Designing a minibinder against neutrophil-activating protein A

The target is neutrophil-activating protein A: MKEIKLLMEHIEDELEDAHTYAELAVEYKHDDPELADLFYRLSGEEMNHMNALHKAVVSHIEEYRKQKGEPPAAMMAVYEYLHKRDIERAENVGVVQGMYKR

The starting binder is: HRRRRRRDRRERRRELLEILDIILETFLRYLDEFEAGEPDEEEREEIRDEIDVILWFLSHDFGVDDISPSHLDAAFLRELIDLVEELIERYRQ

Structure prediction before any mutation:
């Protein structure tokens, strides 16, 4: 279960980076279009990293279930809350990415 | 737009209170096990790892200082139970 903490910390980091890059893409769109396009692509790459980390979290939970049964209720409640929040953050990144594409 | 934000805040607060209640029940169960002398070394390590995740969550979402479960025993669990009870009271108000 300690791997879950590590993976979720990195998911949060990837989301923050993805959001920052999306904002920079919007900021530089007219002043330096080539740099802005780089930031937009980097934002997308950080989102791919986040998705891969989330799949690893899901796989660790499923592996725990096979070996030990259902995780403690507190662990599942914390995971589900943070996952819901991460989905909201990912949606916000998508909104900013959409601002760039308009 | 304002109505959705106020409702979202109340819903989030309710969610957090539910999570704190679940955490409290879990810590109370661990305390019972420790007072009964039931966890072996491997079980104690697993409980420590789970508490570490929970404390990480509390530090990020509730502003709790980073607490390390370096010595997991019944006294430490009683301190954690007290902490969670204080958070529940704070968020009810």
């Amino acid at each position: 279960m300690k791997e879950i903490k590590l993976l979720m910390e990195h998911i949060e980091d990837e989301l923050e980076d993805a959001h920052t890059y999306a904002e920079l893409a919007v900021e530089y769109k007219h002043d330096d279009p080539e740099l802005a396009d780089l930031f937009y692509r980097l934002s997308g790459e950080e989102m791919n990293h986040m998705n891969a980390l989330h799949k690893a979290v899901v796989s660790h939970i499923e592996e725990y279930r096979k070996q030990k049964g259902e995780p403690p209720a507190a662990m599942m409640a914390v995971y589900e809350y943070l996952h819901k929040r991460d989905i909201e953050r990912a949606e916000n990144v998508g909104v900013v990415q959409g601002m760039y594409k308009r | 737009h304002r109505r959705r934000r106020r409702r979202d805040r109340r819903e989030r607060r309710r969610e957090l209170l539910e999570i704190l209640d679940i955490i409290l029940e879990t810590f109370l169960r661990y305390l019972d096990e420790f007072e009964a002398g039931e966890p072996d070394e491997e079980e104690r390590e697993e409980i420590r790892d789970e508490i570490d995740v929970i404390l990480w969550f509390l530090s990020h979402d509730f502003g709790v200082d980073d607490i390390s479960p370096s010595h997991l025993d019944a006294a430490f669990l009683r301190e954690l139970i007290d902490l969670v009870e204080e958070l529940i009271e704070r968020y009810r108000q």

Every structure here is computed rather than measured, so read each effect on binding as a prediction.

Trial 1 makes the binder replacements Asp49Tyr and Trp56Leu, both in helix 2. Asp49 grazes target Lys2, while Trp56 lies against target Lys5, Glu9 and Leu82 and hydrogen-bonds to Glu9. The pair improves predicted binding and becomes the baseline. Tyr49 rests on target Met1 and Lys2, and Leu56 still touches Glu9 and Leu82. Binder Val53 also reaches target Ile4 and Lys5, suggesting a closer fit at the target's N-terminus.

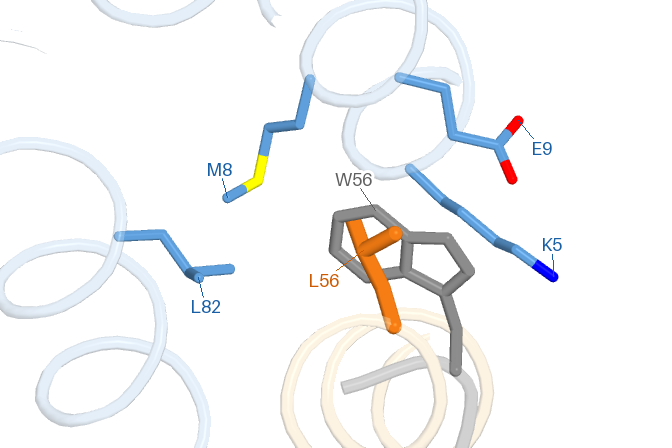
Trp56Leu, with the old side chain gray, the new one orange, and target Lys5, Met8, Glu9 and Leu82 blue. These views use one predicted model apiece and draw its polar contacts as dashes; the text follows the consensus of the predictions, so the two can differ.

Trial 2 combines Ile22Thr, Glu38Leu and Asp52Glu. Ile22, in helix 1, covers target Ala73 and Ala74, loop residue Glu38 has no steady partner, and Asp52 forms a salt bridge with target Lys5. Modeled binding is weaker than the baseline's. Thr22 keeps both alanines, but the Lys5 bridge disappears, as does one from binder Arg12 to target Glu88, which may contribute.

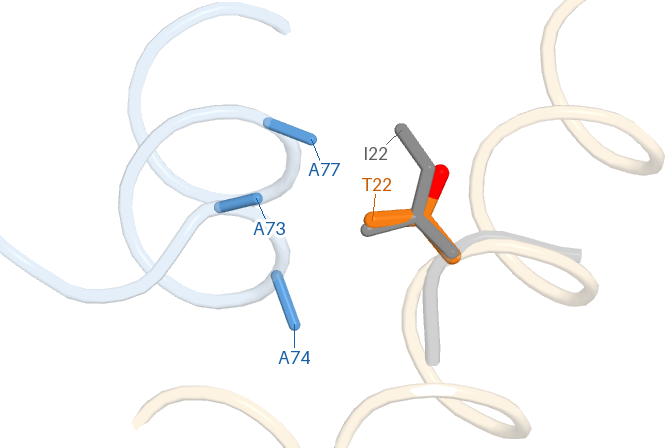
Ile22Thr beside target Ala73, Ala74 and Ala77.

Trial 3 makes Glu50Asp and Phe57Met in helix 2. Glu50 rests on target Pro72 and Met75, and Phe57 on target Val78, Tyr81 and Leu82. Predicted recognition of the target is far poorer. Asp50 loses Pro72, while Met57 keeps the ring's partners. Shorter reach and a flexible chain replacing a flat ring could both loosen the fit.

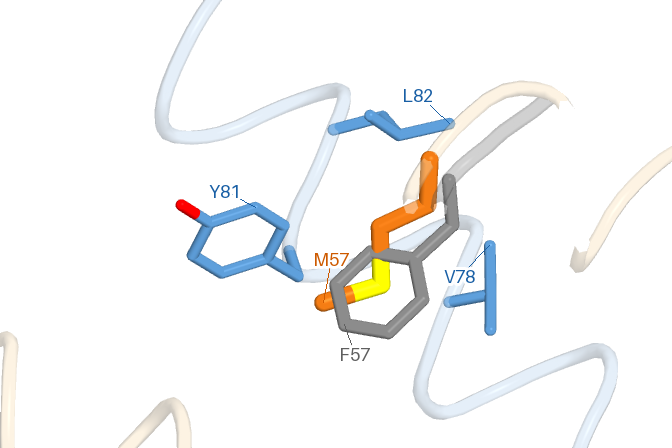
Phe57Met beside target Val78, Tyr81 and Leu82.

Trial 4 pairs Leu56Ala with Phe57Tyr. Leu56 touches target Glu9 and Leu82, next to the hydrophobic patch under Phe57. Computed affinity decreases sharply. No reliable bound arrangement emerges, so we can only suppose that alanine leaves a gap or that the added hydroxyl is costly to bury.

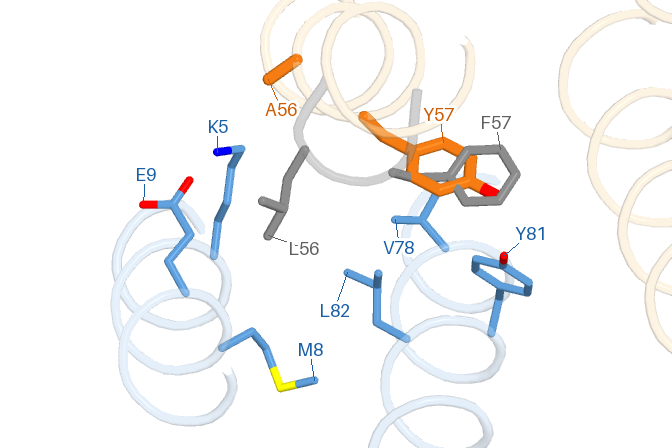
Phe57Tyr and Leu56Ala with target Glu9, Val78, Tyr81 and Leu82.

Trial 5 makes Thr26Ala and Asp61Glu. Thr26 sits on target Ala74, while Asp61 hydrogen-bonds to target Tyr81 and pairs with target Arg85. With these replacements the modeled interaction is reinforced, and both join the baseline. Ala26 only brushes Ala74, Glu61 keeps the same partners, and binder Ile23 and Leu56 gain target Val78 and Met8, respectively. A smaller residue at 26 or a longer acid at 61 may let the helices settle better.

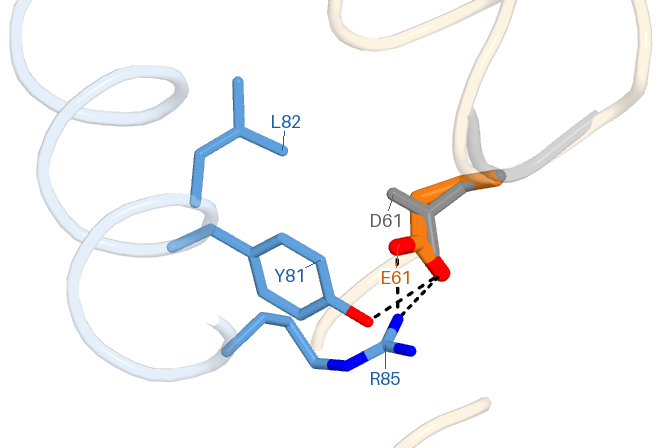
Asp61Glu with target Tyr81, Leu82 and Arg85.

Trial 6 combines Glu46Phe and Phe57Met. Glu46 forms a salt bridge with target Lys68, and Phe57 covers target Val78, Tyr81 and Leu82. Relative to the baseline, the predicted interaction is weaker. Phe46 trades the bridge for target Met1, Tyr64 and Pro72, and Met57 retains its neighbors. Another loss involving methionine suggests that the ring at 57 matters, though neither trial isolates it.

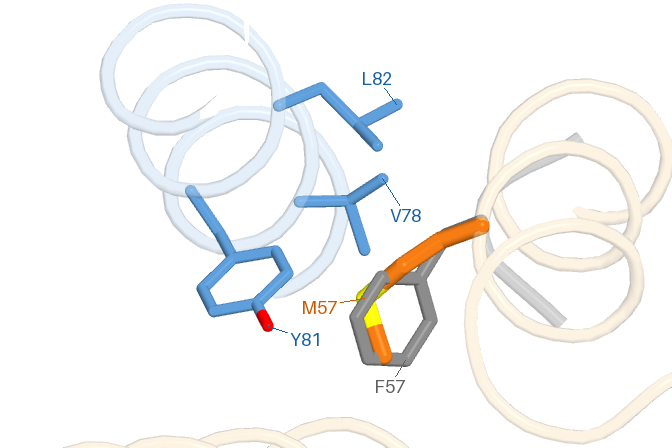
Phe57Met among target Val78, Tyr81 and Leu82.

For trial 7, consider Glu15Gln and Leu16Phe in helix 1. Both old residues touch target Tyr81, and Glu15 also pairs with target Lys84. The combination worsens predicted binding. Both new residues still meet Tyr81, but neutral glutamine cannot form the salt bridge, a plausible cost.

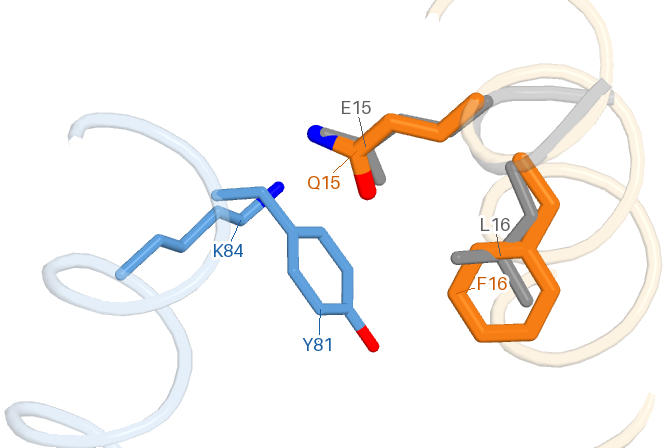
Glu15Gln and Leu16Phe with target Tyr81 and Lys84.

Trial 8 makes Ile19Val, Leu31His and Asp52Glu. Ile19 touches target Tyr81, Leu31 has no lasting target contact, and Asp52 pairs with target Lys5. Modeled binding is on par with the baseline, which stays unchanged. Val19 adds target Ala77, and binder Tyr49 hydrogen-bonds to the backbone of target Met1 and Lys2, perhaps offsetting the salt bridge that Glu52 gives up.

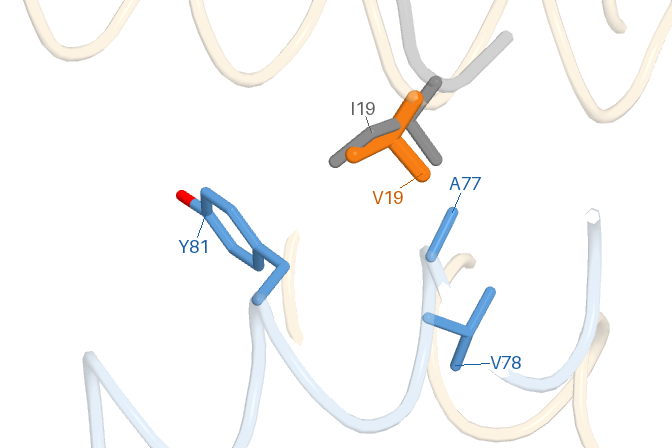
Ile19Val near target Ala77, Val78 and Tyr81.

Trial 9 combines Glu50Tyr, Asp52Gln and Phe57Leu. Glu50 meets target Pro72 and Met75, Asp52 target Lys5, and Phe57 the patch around target Val78. Predicted recognition is poorer. Tyr50 adds target Met1 and a hydrogen bond to target Tyr64, Gln52 loses the salt bridge, and Leu57 stays on the patch. Extra contacts apparently need not mean a better fit.

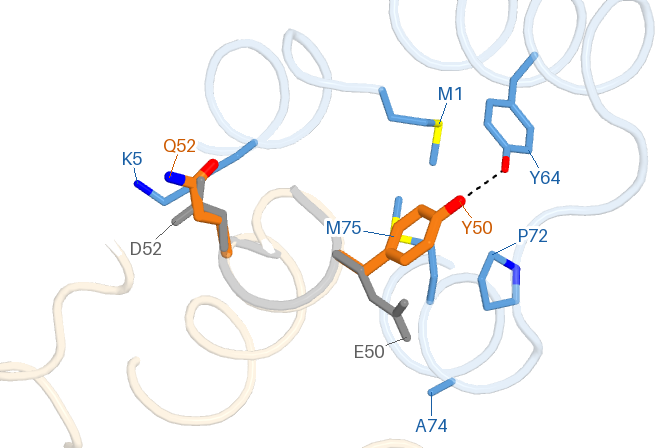
Glu50Tyr and Asp52Gln with target Met1, Lys5, Tyr64, Pro72 and Met75.

Trial 10 makes Ala26Lys and Ile54Val. Both old residues skim target Ala74, and Ile54 also skims target Val78. Computed affinity decreases. Lys26 now leans on Ala74, Val54 remains in light contact, and binder Ile23 loses Val78. Either change in size might shift how the helices sit.

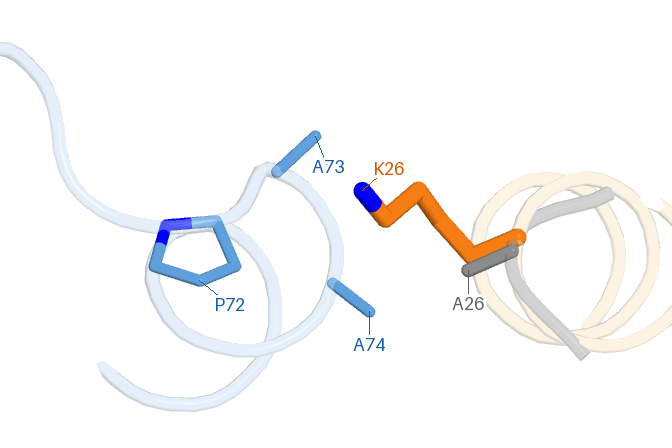
Ala26Lys near target Pro72, Ala73 and Ala74.

Trial 11 pairs Arg12Leu with Glu50Ile. Arg12 hydrogen-bonds to target Tyr81, bridges to target Glu88 and lies against the like-charged target Arg85. Glu50 covers target Pro72 and Met75. With these changes the modeled interaction is undermined. Leu12 touches only Tyr81 and Ile50 only Pro72, so lost polar bonds and reduced reach are both candidate causes.

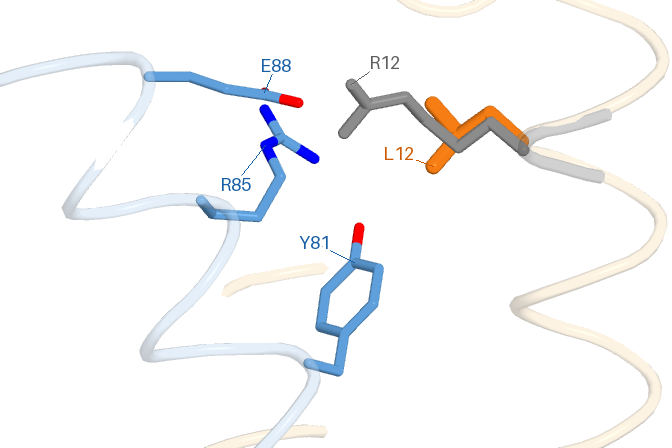
Arg12Leu with target Tyr81, Arg85 and Glu88.

Trial 12 makes Ile54Arg and Glu61His. Ile54 lightly contacts target Ala74 and Val78, while Glu61 bonds to target Tyr81 and Arg85. Relative to the baseline, the predicted interaction is much weaker. The binder cannot be placed with confidence. Arginine probably brings charge into a nonpolar space, and histidine lacks the negative charge that complements Arg85.

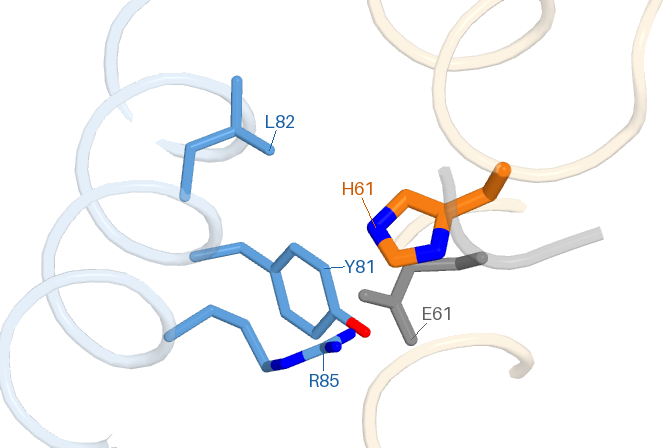
Glu61His with target Tyr81, Leu82 and Arg85.

For trial 13, consider Arg12Lys and Glu50Tyr. Arg12 engages target Tyr81, Arg85 and Glu88, and Glu50 target Pro72 and Met75. The pair worsens predicted binding. Tyr50 again adds target Met1 and Tyr64, but binder Tyr49 loses Met1, and Lys12 merely grazes Tyr81. Positive charge alone seems unable to reproduce the contacts of arginine's longer side chain.

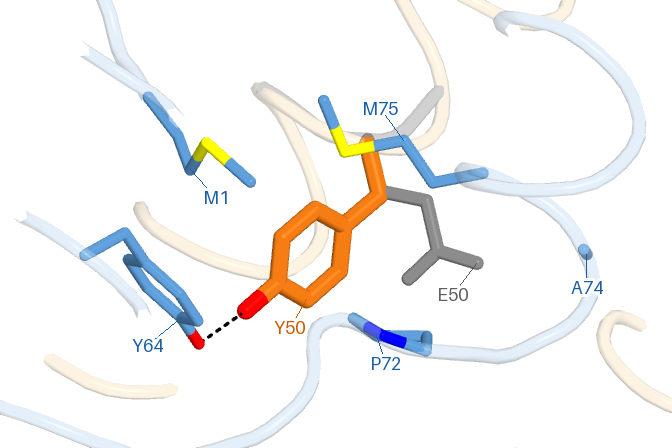
Glu50Tyr among target Met1, Tyr64, Pro72 and Met75.

Trial 14 combines Leu16Trp, Ile19Val and Glu46Trp. Leu16 and Ile19 touch target Tyr81, and Glu46 pairs with target Lys68. Modeled binding is stronger than the baseline's, and all three are carried forward. Trp16 adds a hydrogen bond to Tyr81, Val19 stays against that ring, and Trp46 spreads over target Tyr64, Gln67 and Lys68. Binder Tyr49 gains target Ile4 and Tyr64. Broader aromatic packing may outweigh the lost salt bridge.

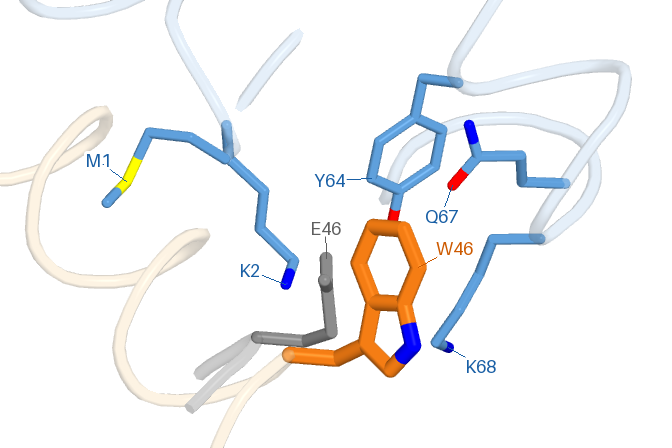
Glu46Trp with target Tyr64, Gln67 and Lys68.

Trial 15 makes Ile23Leu, Tyr49Thr and Phe57Ile. Ile23 touches target Val78, and Phe57 target Val78 and Tyr81. Tyr49 nestles among target Lys2, Ile4 and Tyr64, hydrogen-bonding to the Ile4 backbone. Predicted recognition is far poorer. There is no dependable complex to inspect, but exchanging both rings for smaller branched side chains probably leaves hollows.

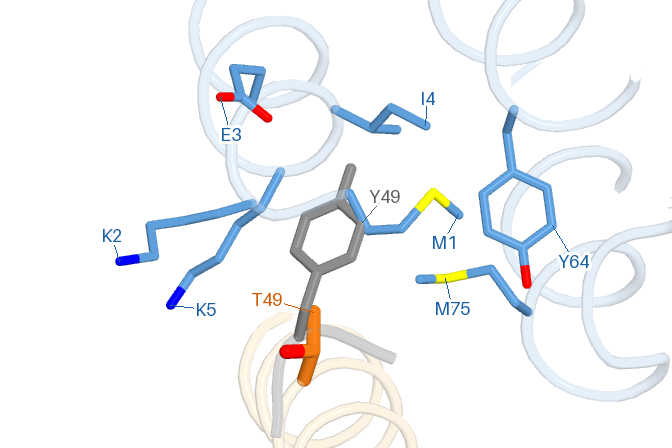
Tyr49Thr near target Lys2, Ile4 and Tyr64.

Trial 16 combines Glu43Leu, Tyr49Phe and Glu61Lys. Glu43 pairs with target Lys68, Tyr49 bonds to the backbone of target Ile4, and Glu61 pairs with target Arg85. Computed affinity falls steeply, and the bound geometry is uncertain. Likely costs include the missing acid at 43, the missing hydroxyl at 49 and a positive charge facing Arg85.

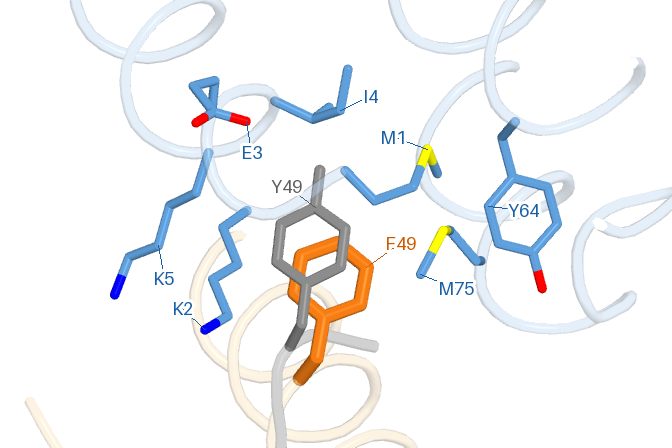
Tyr49Phe near target Lys2, Ile4 and Tyr64.

Trial 17 makes Trp16Gln and Ile22Thr. Trp16 contacts and hydrogen-bonds to target Tyr81, while Ile22 covers target Ala73, Ala74 and Ala77. The modeled interaction is essentially undisturbed, and the baseline is kept. Gln16 touches Tyr81 without the hydrogen bond, and Thr22 loses Ala77, suggesting that neither contact is essential.

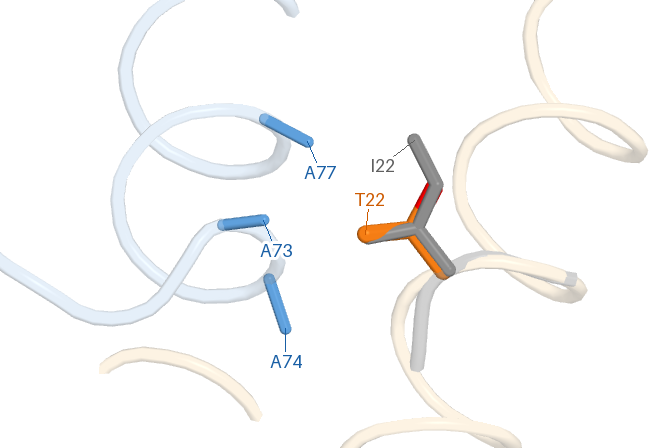
Ile22Thr with target Ala73, Ala74 and Ala77.

Trial 18 pairs Tyr49Trp with Glu61Lys. Tyr49 meets target Lys2, Ile4 and Tyr64, and Glu61 bonds to target Tyr81 and Arg85. Relative to the baseline, the predicted interaction is far weaker. Trp49 loses Tyr64 but contacts target Met1, Lys2, Ile4 and Met75, whereas Lys61 loses the salt bridge and hardly reaches Tyr81. The charge reversal is the likelier cause, though it is not tested alone.

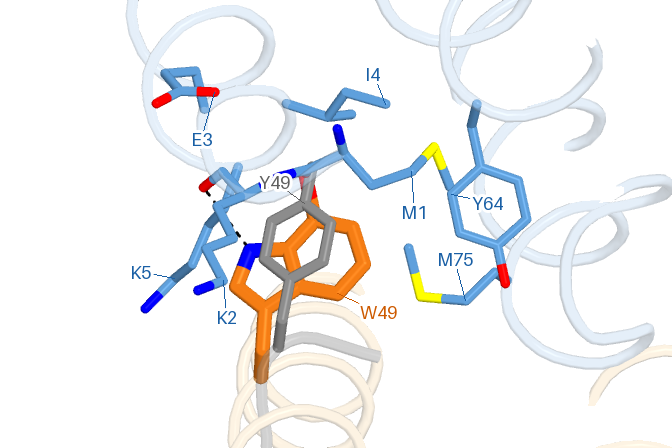
Tyr49Trp among target Met1, Lys2, Ile4, Tyr64 and Met75.

For trial 19, consider Ile22Thr and Ile54Val. Ile22 covers target Ala73, Ala74 and Ala77, and Ile54 rests on Ala74. The pair worsens predicted binding. Thr22 loses Ala74, Val54 only brushes it, and binder Ile23 loses target Val78, as in trial 10. Since trial 17 tolerates Thr22, the shorter side chain at 54 is the more probable cause.

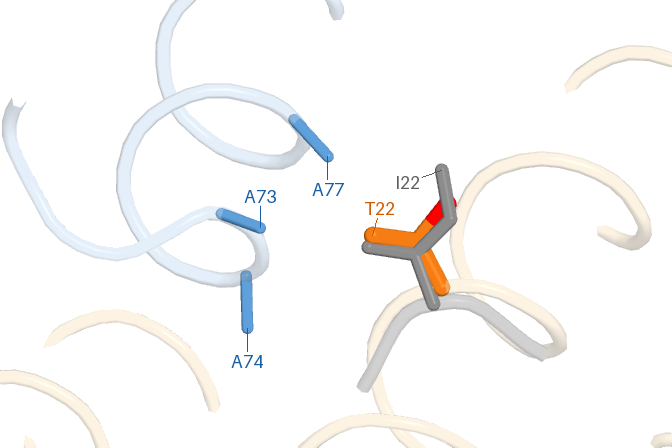
Ile22Thr near target Ala73, Ala74 and Ala77.

The best design comes from trial 14 and is predicted to bind far better than the start, with a confidently modeled interface. It carries Leu16Trp, Ile19Val, Thr26Ala, Glu46Trp, Asp49Tyr, Trp56Leu and Asp61Glu.

Its sequence is: HRRRRRRDRRERRREWLEVLDIILEAFLRYLDEFEAGEPDEEEREWIRYEIDVILLFLSHEFGVDDISPSHLDAAFLRELIDLVEELIERYRQ

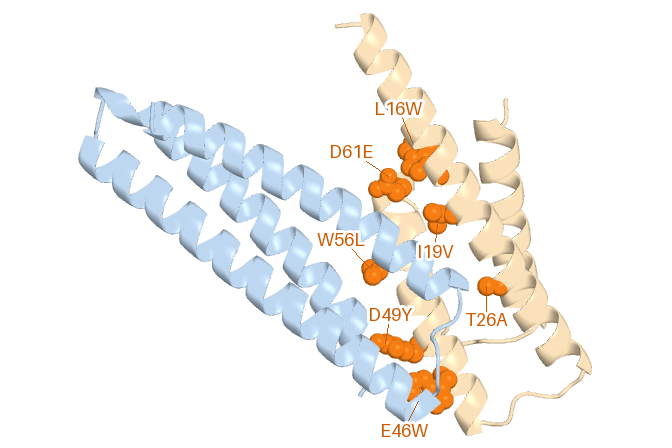
The whole final complex, with the target pale blue, the binder pale orange and side chains that differ from the start as orange spheres.

Because replacements always come in groups here, preferences at single positions are inferences. Along binder helix 2, the predictions favor tryptophan at 46 against target Tyr64 and Lys68, tyrosine at 49 by the target's N-terminus, leucine at 56 near target Met8, and phenylalanine at 57 over target Val78 and Tyr81. Near target Ala74, they favor isoleucine at binder position 54 and a small residue at 26.

Around this packing, the predictions favor complementary charges: binder Glu61 with target Arg85, binder Arg12 with target Glu88, and binder Glu15 with target Lys84. They also favor keeping binder Glu50 against target Pro72 and Met75, while binder positions 16, 19, 22 and 52 allow some variation. The changes they disfavor are losing the acid at 61, replacing the phenylalanine at 57, shortening or charging the side chain at 54, and giving up the arginine at 12.